Substitutions in a nanobody directed at a ubiquinol-cytochrome C chaperone

Target, the ubiquinol-cytochrome C chaperone of a Rhodospirillaceae bacterium (possibly one domain): MTLLDRFSTIFDKDRRRNRASAGALYACIVAAARHEHFYRVRGVPDTLDGRFELLALHVVLVCRRLAAEGPAGAAAGQHLFDVMIEDLDMNLRELGVNDPSLGRRVKEMARAFYGRCGAYAAALDGGDRPALEGAVARNLYGTLDPAPANVTWAADYIEAVAGALDRLSLPAVAAADIRFPEPGS

Starting nanobody: QVQLQESGGGLVQAGGSLTLSCAVSGLTDSDDAVGWFRQAPGKEREFVAAIRLGSGTTYYTDSVKGRFTISRDNAKNTVFLQMNSLKPEDTAVYYCAALEGAFGNGGYYENEYDYWGQGTQVTVSS

Structure prediction before any mutation:
């Protein structure tokens, strides 16, 4: 084995391990975002739109936590985002959306996700509870006019998730050693 | 290619009404949306209302619910903002904006919108 082959193997292993770690993290996030409580009890629509909003919410919270850890955290966040986009792209293909415009739809998904990042992060960073509840009502419920108790509950859940993430080390988050607060407990 | 032109702004007394129009060209009707934003002097531009062109679903910021109505004339590709019970706090430059390909419950955030009109002034006197 030449020195070049050894370096190539080392770099490939690190990249594969980082992608596998991001995949595990994403799977953990998806499991949390798909919890029945959001749909059955709190009235988030179990539709493509509602599923996207809950997924985006959880990814935003994890990416916000990762960004607090400097360049290594930012890189982990980018890998997580890439895995999410890959998954959403596959879901669209399974629904029969398989045409030349798919690259444009990926850009549209990224822009939509970025909008949620701004809304949730700004509210949490500023301690602005009314802004957080406004973002919840708009993003999770859209035009449904949810009961105020459901909006309050969701905002409490978001703060609990953010708090739980703040107490975890970067290695724990990157290793998908995350226990999201159980909805309904 | 997408072009937006607002009209209908002006001066109106508090309690009065105005209708803004946005002539839209170059959009497909699938997942696209048209929205209204406003910017008061010294303030950030803020969301007012939006309509999904395919479904006709409408969205409003809380401060205008029950007073403003967004609608579309499909035959003329025109989006309207009917503003009733106007207050001095509604004074702003109003912008029409277009969003290609909304996801989720999108259309609330300025950074989702690709195309913007020139703006039309609405002034509500007390």
């Amino acid at each position: 084995m030449t020195l070049l082959d050894r370096f190539s193997t080392i770099f490939d292993k690190d990249r594969r391990r980082n992608r596998a770690s991001a995949g595990a993290l994403y799977a953990c996030i998806v499991a949390a975002a798909r919890h029945e409580h959001f749909y059955r009890v709190r009235g988030v629509p179990d539709t493509l739109d509602g599923r996207f909003e809950l997924l985006a919410l959880h990814v935003v919270l994890v990416c916000r936590r990762l960004a607090a850890e400097g360049p290594a955290g930012a890189a982990a966040g980018q890998h997580l985002f890439d895995v999410m986009i890959e998954d959403l792209d596959m879901n669209l293909r399974e629904l029969g959306v398989n045409d030349p415009s798919l690259g444009r739809r990926v850009k549209e998904m990224a822009r939509a996700f970025y909008g949620r990042c701004g809304a949730y992060a700004a509210a949490l960073d500023g301690g602005d509870r009314p802004a957080l509840e406004g973002a919840v009502a708009r993003n999770l419920y859209g035009t449904l006019d949810p009961a105020p108790a459901n909006v309050t509950w969701a905002a409490d859940y978001i703060e609990a998730v953010a708090g739980a993430l703040d107490r975890l080390s970067l290695p724990a988050v990157a290793a998908a050693d995350i226990r999201f607060p159980e909805p309904g407990s | 290619q997408v072009q937006l032109q607002e009209s209908g702004g002006g001066l109106v007394q508090a309690g009065g009404s105005l209708t803004l129009s946005c002539a839209v060209s170059g959009l497909t009707d699938s997942d696209d949306a048209v929205g209204w934003f406003r910017q008061a002097p010294g303030k950030e531009r803020e969301f007012v209302a939006a309509i999904r062109l395919g479904s006709g679903t409408t969205y409003y910021t809380d401060s205008v619910k029950g007073r403003f109505t967004i609608s579309r004339d499909n035959a003329k590709n025109t989006v309207f903002l009917q503003m009733n019970s106007l207050k001095p706090e509604d004074t702003a430059v109003y912008y029409c904006a277009a969003l290609e390909g909304a996801f989720g419950n999108g259309g609330y955030y300025e950074n989702e919108y690709d195309y913007w009109g020139q703006g039309t002034q609405v002034t509500v006197s007390s």

The site is mostly helical, combining the target's hydrophobic Phe52, Met109 and Ala112 with charged residues such as Glu53, Arg111, Arg116 and Arg138. The nanobody engages it mainly through CDR3. Numbering is sequential along each chain, not by an antibody scheme. Every structure and effect described here is computed, and none is measured. Each step is compared with the baseline, the best design so far.

Step 1 makes Y108R in CDR3, where Tyr108 rests against the target's Arg138. The substitution is predicted to be very harmful and is dropped. No reliable complex emerges, plausibly because a positive charge replaces an aromatic ring beside an arginine.

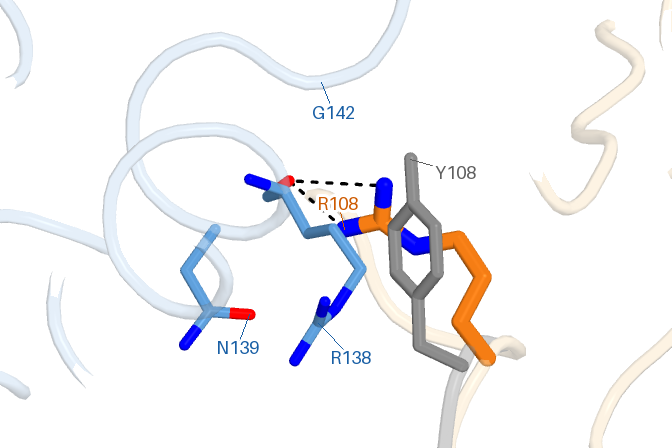
Y108R near the target's Arg138, Asn139 and Gly142, with the old side chain gray, the new one orange and target residues blue. In every panel, a dashed line is a polar contact in that particular model; the discussion ignores those that don't recur across predictions.

Step 2 combines D31T in CDR1 with G106L in CDR3. Asp31 has no consistent target contact, while Gly106 grazes the target's Glu53 and Arg116. Computed to be strongly unfavorable, the pair is discarded. The nanobody's placement becomes uncertain. Leucine may crowd the loop, but the substitutions cannot be judged separately.

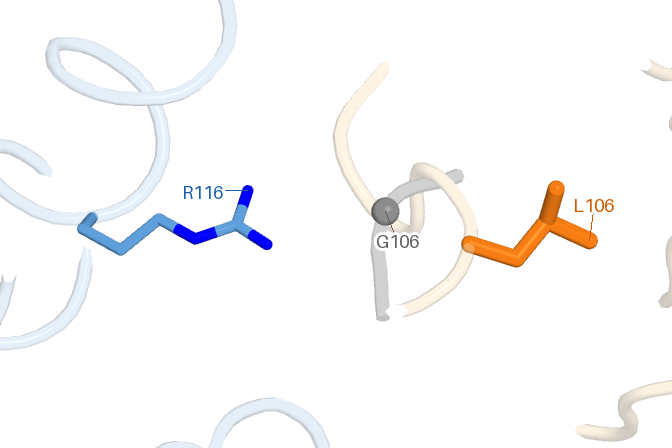
G106L beside the target's Arg116.

Step 3 introduces T58P in CDR2, where Thr58 only brushes the target's Thr143. This is predicted to be harmless but brings no gain, so the baseline stays. Proline keeps the same faint contact, suggesting that this side chain contributes little.

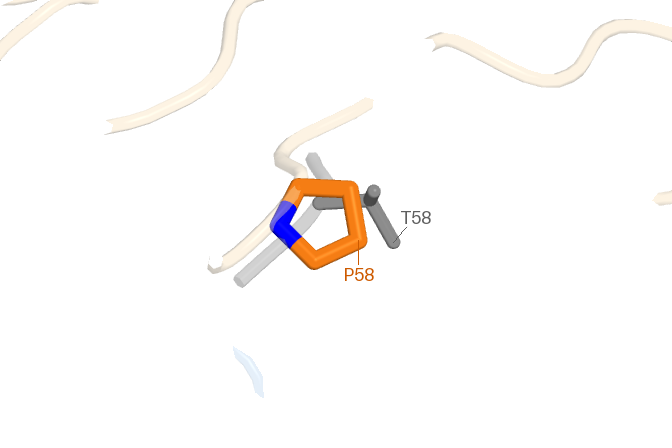
T58P, with no target residue close enough to be drawn.

Step 4 makes F103M in CDR3. Phe103 lies against the target's Phe52, Glu108, Met109 and Ala112, and its backbone hydrogen-bonds to Arg116. The change is computed to be favorable and enters the baseline. Met103 keeps all these contacts except the one with Glu108. A flexible hydrophobic chain may fit this patch more easily than a rigid ring.

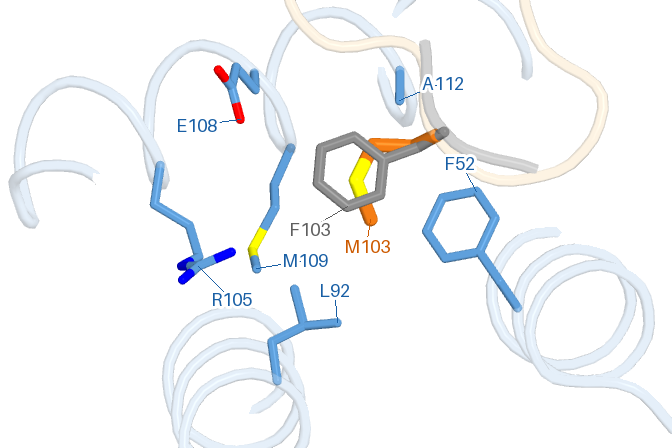
F103M among the target's Phe52, Glu108, Met109 and Ala112.

Step 5 pairs G104K with D114Q, both in CDR3. Gly104 lightly contacts the target's Asp49, Phe52, Glu53 and Arg116, and Asp114 forms a salt bridge with the target's Arg111. Together they are predicted to be very harmful, and neither is kept. The complex cannot be modelled with confidence. Added bulk at 104, lost charge at 114, or both could be responsible.

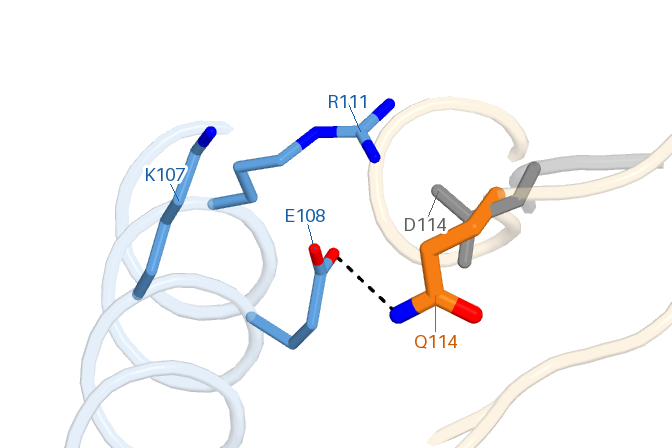
D114Q near the target's Lys107, Glu108 and Arg111.

Step 6 makes N111I in CDR3, where Asn111 skims the target's Arg111, Tyr114 and Gly115. The substitution is predicted to be helpful and joins Met103 in the baseline. Ile111 settles against the target's Tyr114, whose ring probably suits a nonpolar neighbor better than an amide.

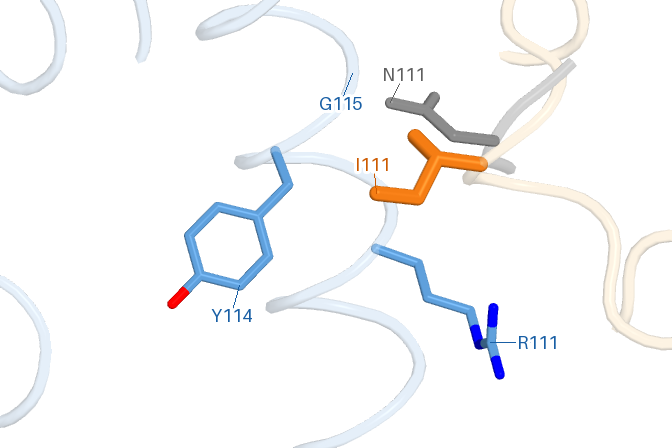
N111I beside the target's Arg111, Tyr114 and Gly115.

Step 7, I111D, replaces the isoleucine that touches the target's Tyr114. The effect is computed to be strongly unfavorable, and isoleucine stays. Asp111 forms a salt bridge with the target's Arg138 instead, which apparently does not repay the loss of the nonpolar side chain.

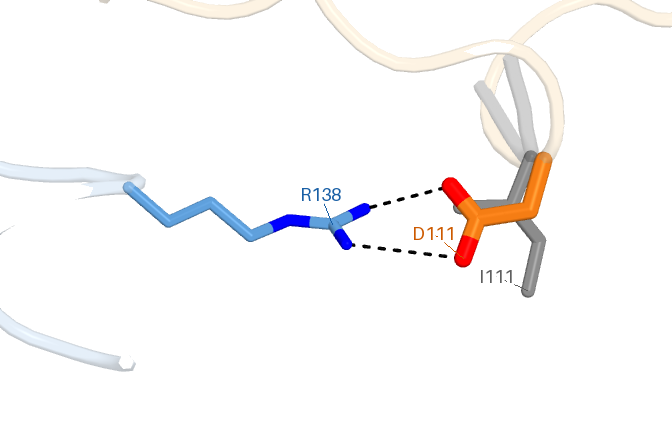
I111D and the target's Arg138, with the old binder laid onto the new pose.

Step 8 makes G101A in CDR3, where Gly101 just reaches the target's Glu108. The change is computed to be neutral and is not adopted. Alanine makes the same marginal contact, so a methyl group seems to fit without adding anything.

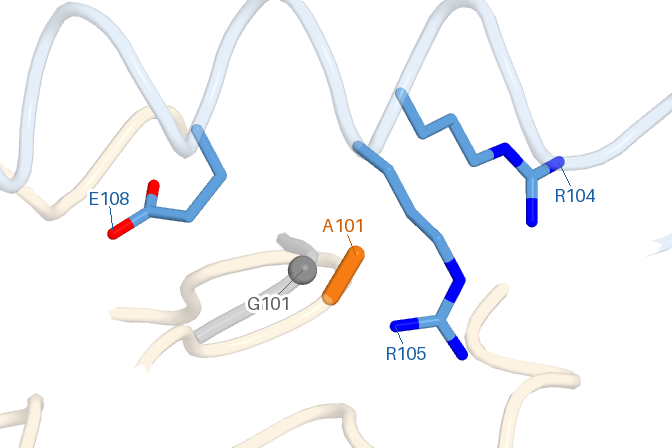
G101A near the target's Arg104, Arg105 and Glu108.

Step 9 introduces G104Y at the glycine lying close to the target's Asp49, Phe52, Glu53 and Arg116. Tyrosine is predicted to be very harmful and is rejected. It contacts the target's Pro45 and Asp49, with a backbone hydrogen bond to the latter. However, the nanobody's Glu100 loses its salt bridge with the target's Arg104, and Met103 loses its contacts with the target's Ala112 and Arg116. The ring appears to displace the neighboring loop.

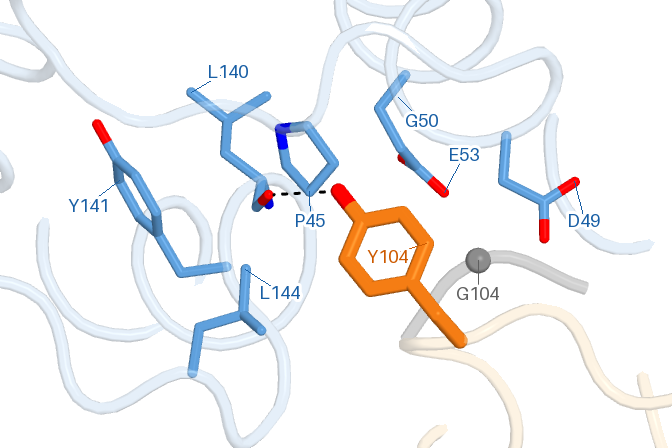
G104Y near the target's Pro45, Asp49 and Glu53, with the old binder laid onto the new pose.

Step 10 combines Y59R in CDR2 with N105K in CDR3. Tyr59 leans on the target's Thr143. Asn105 touches the target's Gly142 and hydrogen-bonds to the Asn139 backbone and, through its own backbone, to Glu53. The combination is computed to be strongly unfavorable and is set aside. No dependable binding mode remains. Lysine probably cannot reproduce the amide's hydrogen bonding, although Arg59 may also contribute.

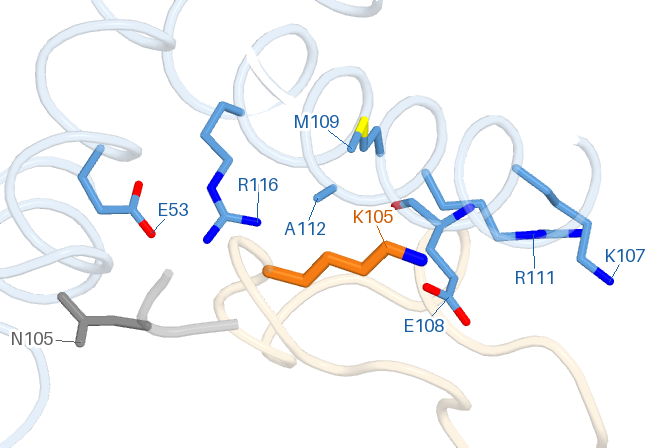
N105K with the target's Glu53, Met109, Ala112 and Arg116, the variant laid onto the earlier design's pose.

Step 11 removes two CDR3 hydroxyls with Y108F and Y109F. Tyr108 contacts the target's Arg138, while Tyr109 covers its Gly115, Ala119 and Asn139 and hydrogen-bonds to Asn139. The pair is predicted to be very harmful, so both tyrosines stay. Phe108 still meets Arg138, and Phe109 lies over the target's Gly115, Gly118 and Ala119 but loses Asn139. That missing hydrogen bond is a plausible cause, though neither substitution is isolated.

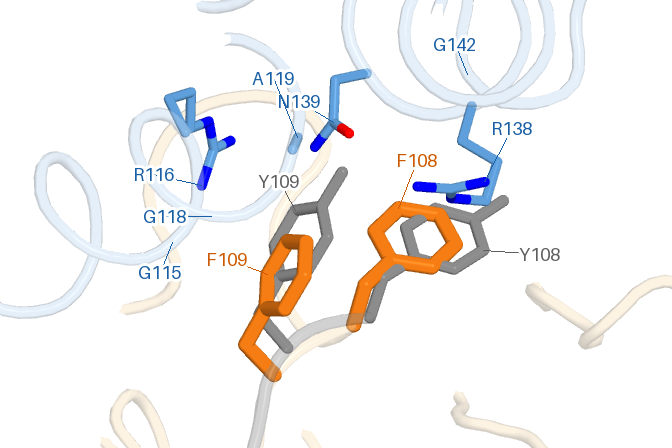
Y108F and Y109F with the target's Gly115, Ala119, Arg138 and Asn139.

Step 12 makes G104F, again at the glycine near the target's Asp49, Phe52, Glu53 and Arg116. The computed effect is strongly unfavorable, and glycine is retained. Phe104 presses against the target's Leu48, Asp49 and Phe52. Met103 trades the target's Phe52 and Ala112 for Glu108, and the nanobody's Glu100 again loses its salt bridge. Both aromatic variants disturb their neighbors, pointing to a lack of room.

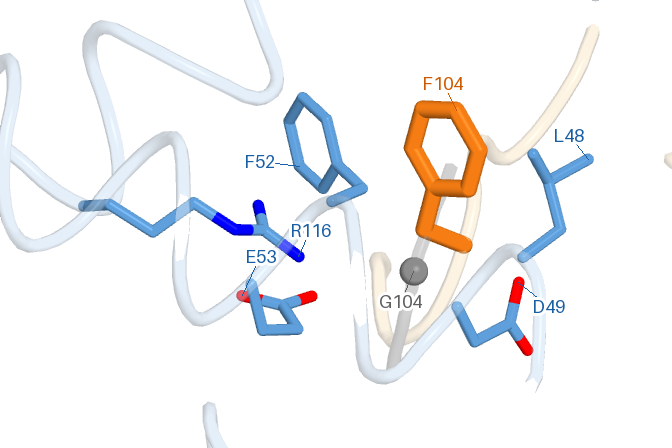
G104F among the target's Leu48, Asp49, Phe52, Glu53 and Arg116.

Step 13 joins Y108R and Y109F, altering the tyrosines that contact the target's Arg138 and Asn139. These are predicted to be very harmful and are discarded. The nanobody has no convincing placement. Y108R alone had this effect in the starting design, so it may suffice here, leaving the role of Y109F unresolved.

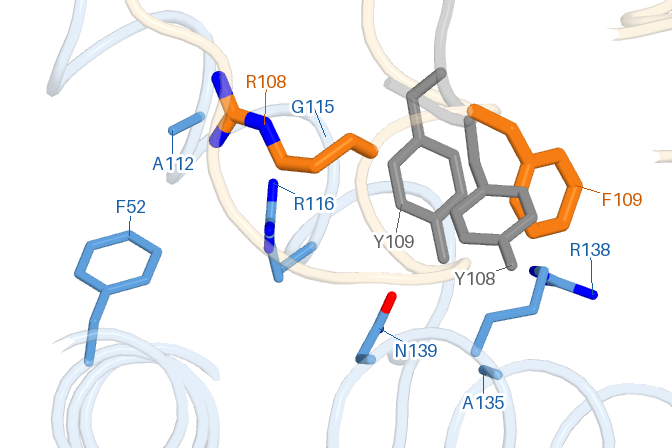
Y108R and Y109F with the target's Arg116, Arg138 and Asn139, the variant laid onto the earlier design's pose.

Step 14 combines G101A with G107P in CDR3. Gly101 grazes the target's Glu108, and Gly107 has no steady target contact. The pair is computed to be favorable, and both enter the baseline. Ala101 now rests on the target's Arg105, which also gains salt bridges from the nanobody's Asp29 and Asp31. The nanobody's Arg52 pairs with the target's Asp49. Meanwhile Met103 releases the target's Ala112 and Arg116, and Ile111 leaves its Tyr114. Pro107 makes no steady contact, but because G101A alone was neutral, proline probably reshapes or stiffens the loop, perhaps in concert with alanine.

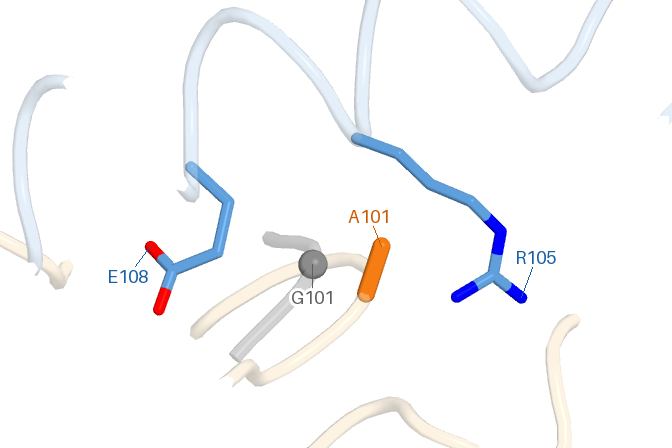
G101A beside the target's Arg105 and Glu108.

Step 15 makes E112D in CDR3. Glu112 forms a salt bridge with the target's Arg116 and lies along its Arg111, Ala112 and like-charged Glu108. The substitution is predicted to be very harmful, and glutamate stays. Asp112 only grazes Arg116 and the nanobody shifts. Its Ser30 and Tyr59 find new hydrogen bonds, but its Asp29, Tyr59 and Leu99 lose their earlier contacts, and its Glu100 approaches the target's Glu108. Aspartate is probably too short to hold the salt bridge.

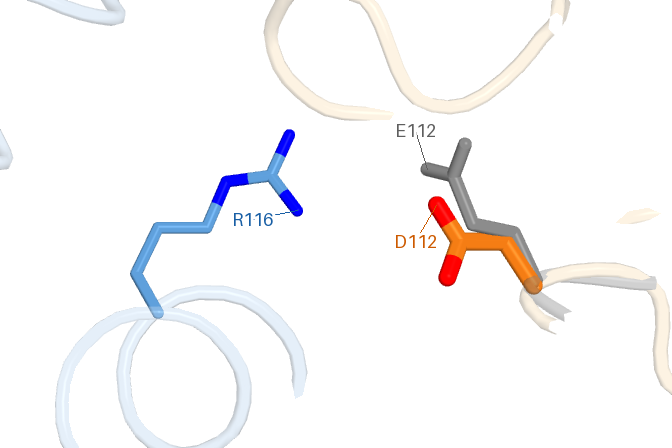
E112D and the target's Arg116, with the old binder laid onto the new pose.

The best design comes from step 14 and carries G101A, F103M, G107P and N111I. It is computed to be far more favorable than the start, with a confidently modelled interface.

Final nanobody: QVQLQESGGGLVQAGGSLTLSCAVSGLTDSDDAVGWFRQAPGKEREFVAAIRLGSGTTYYTDSVKGRFTISRDNAKNTVFLQMNSLKPEDTAVYYCAALEAAMGNGPYYEIEYDYWGQGTQVTVSS

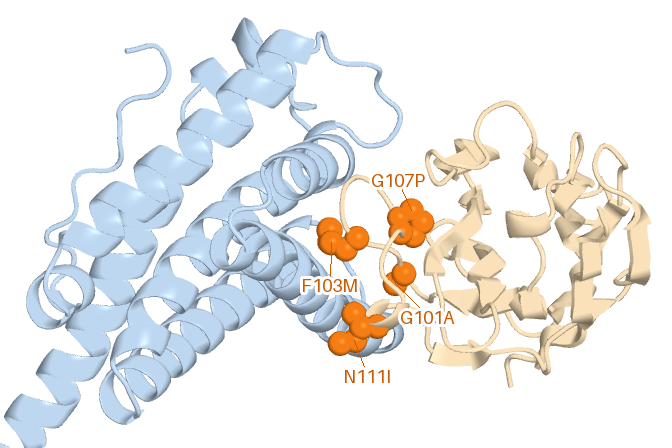
The whole final complex, with the target pale blue, the nanobody pale orange and side chains that differ from the start as orange spheres.

For this target, the predictions favor a flexible hydrophobic residue at nanobody position 103, against the target's Leu48, Phe52 and Met109, followed by glycine at 104. They favor keeping Asn105, which hydrogen-bonds to the target's Glu53, Asn139 and Leu140, and the tyrosines at 108 and 109, which meet its Arg138 and Asn139, although this evidence comes mostly from paired substitutions. Alanine at 101 with proline at 107 is preferred, as is isoleucine at 111, even though its contact with the target's Tyr114 does not persist.

Around this core, the modelled interface relies on complementary charges. The nanobody's Glu112 reaches the target's Arg116, its Asp114 pairs with Lys107 and Arg111, its Asp29 and Asp31 with Arg105, and its Arg52 with Asp49. The predictions argue against aromatic bulk at nanobody position 104, arginine at 108, aspartate at 111 or 112, and removing both tyrosine hydroxyls at 108 and 109.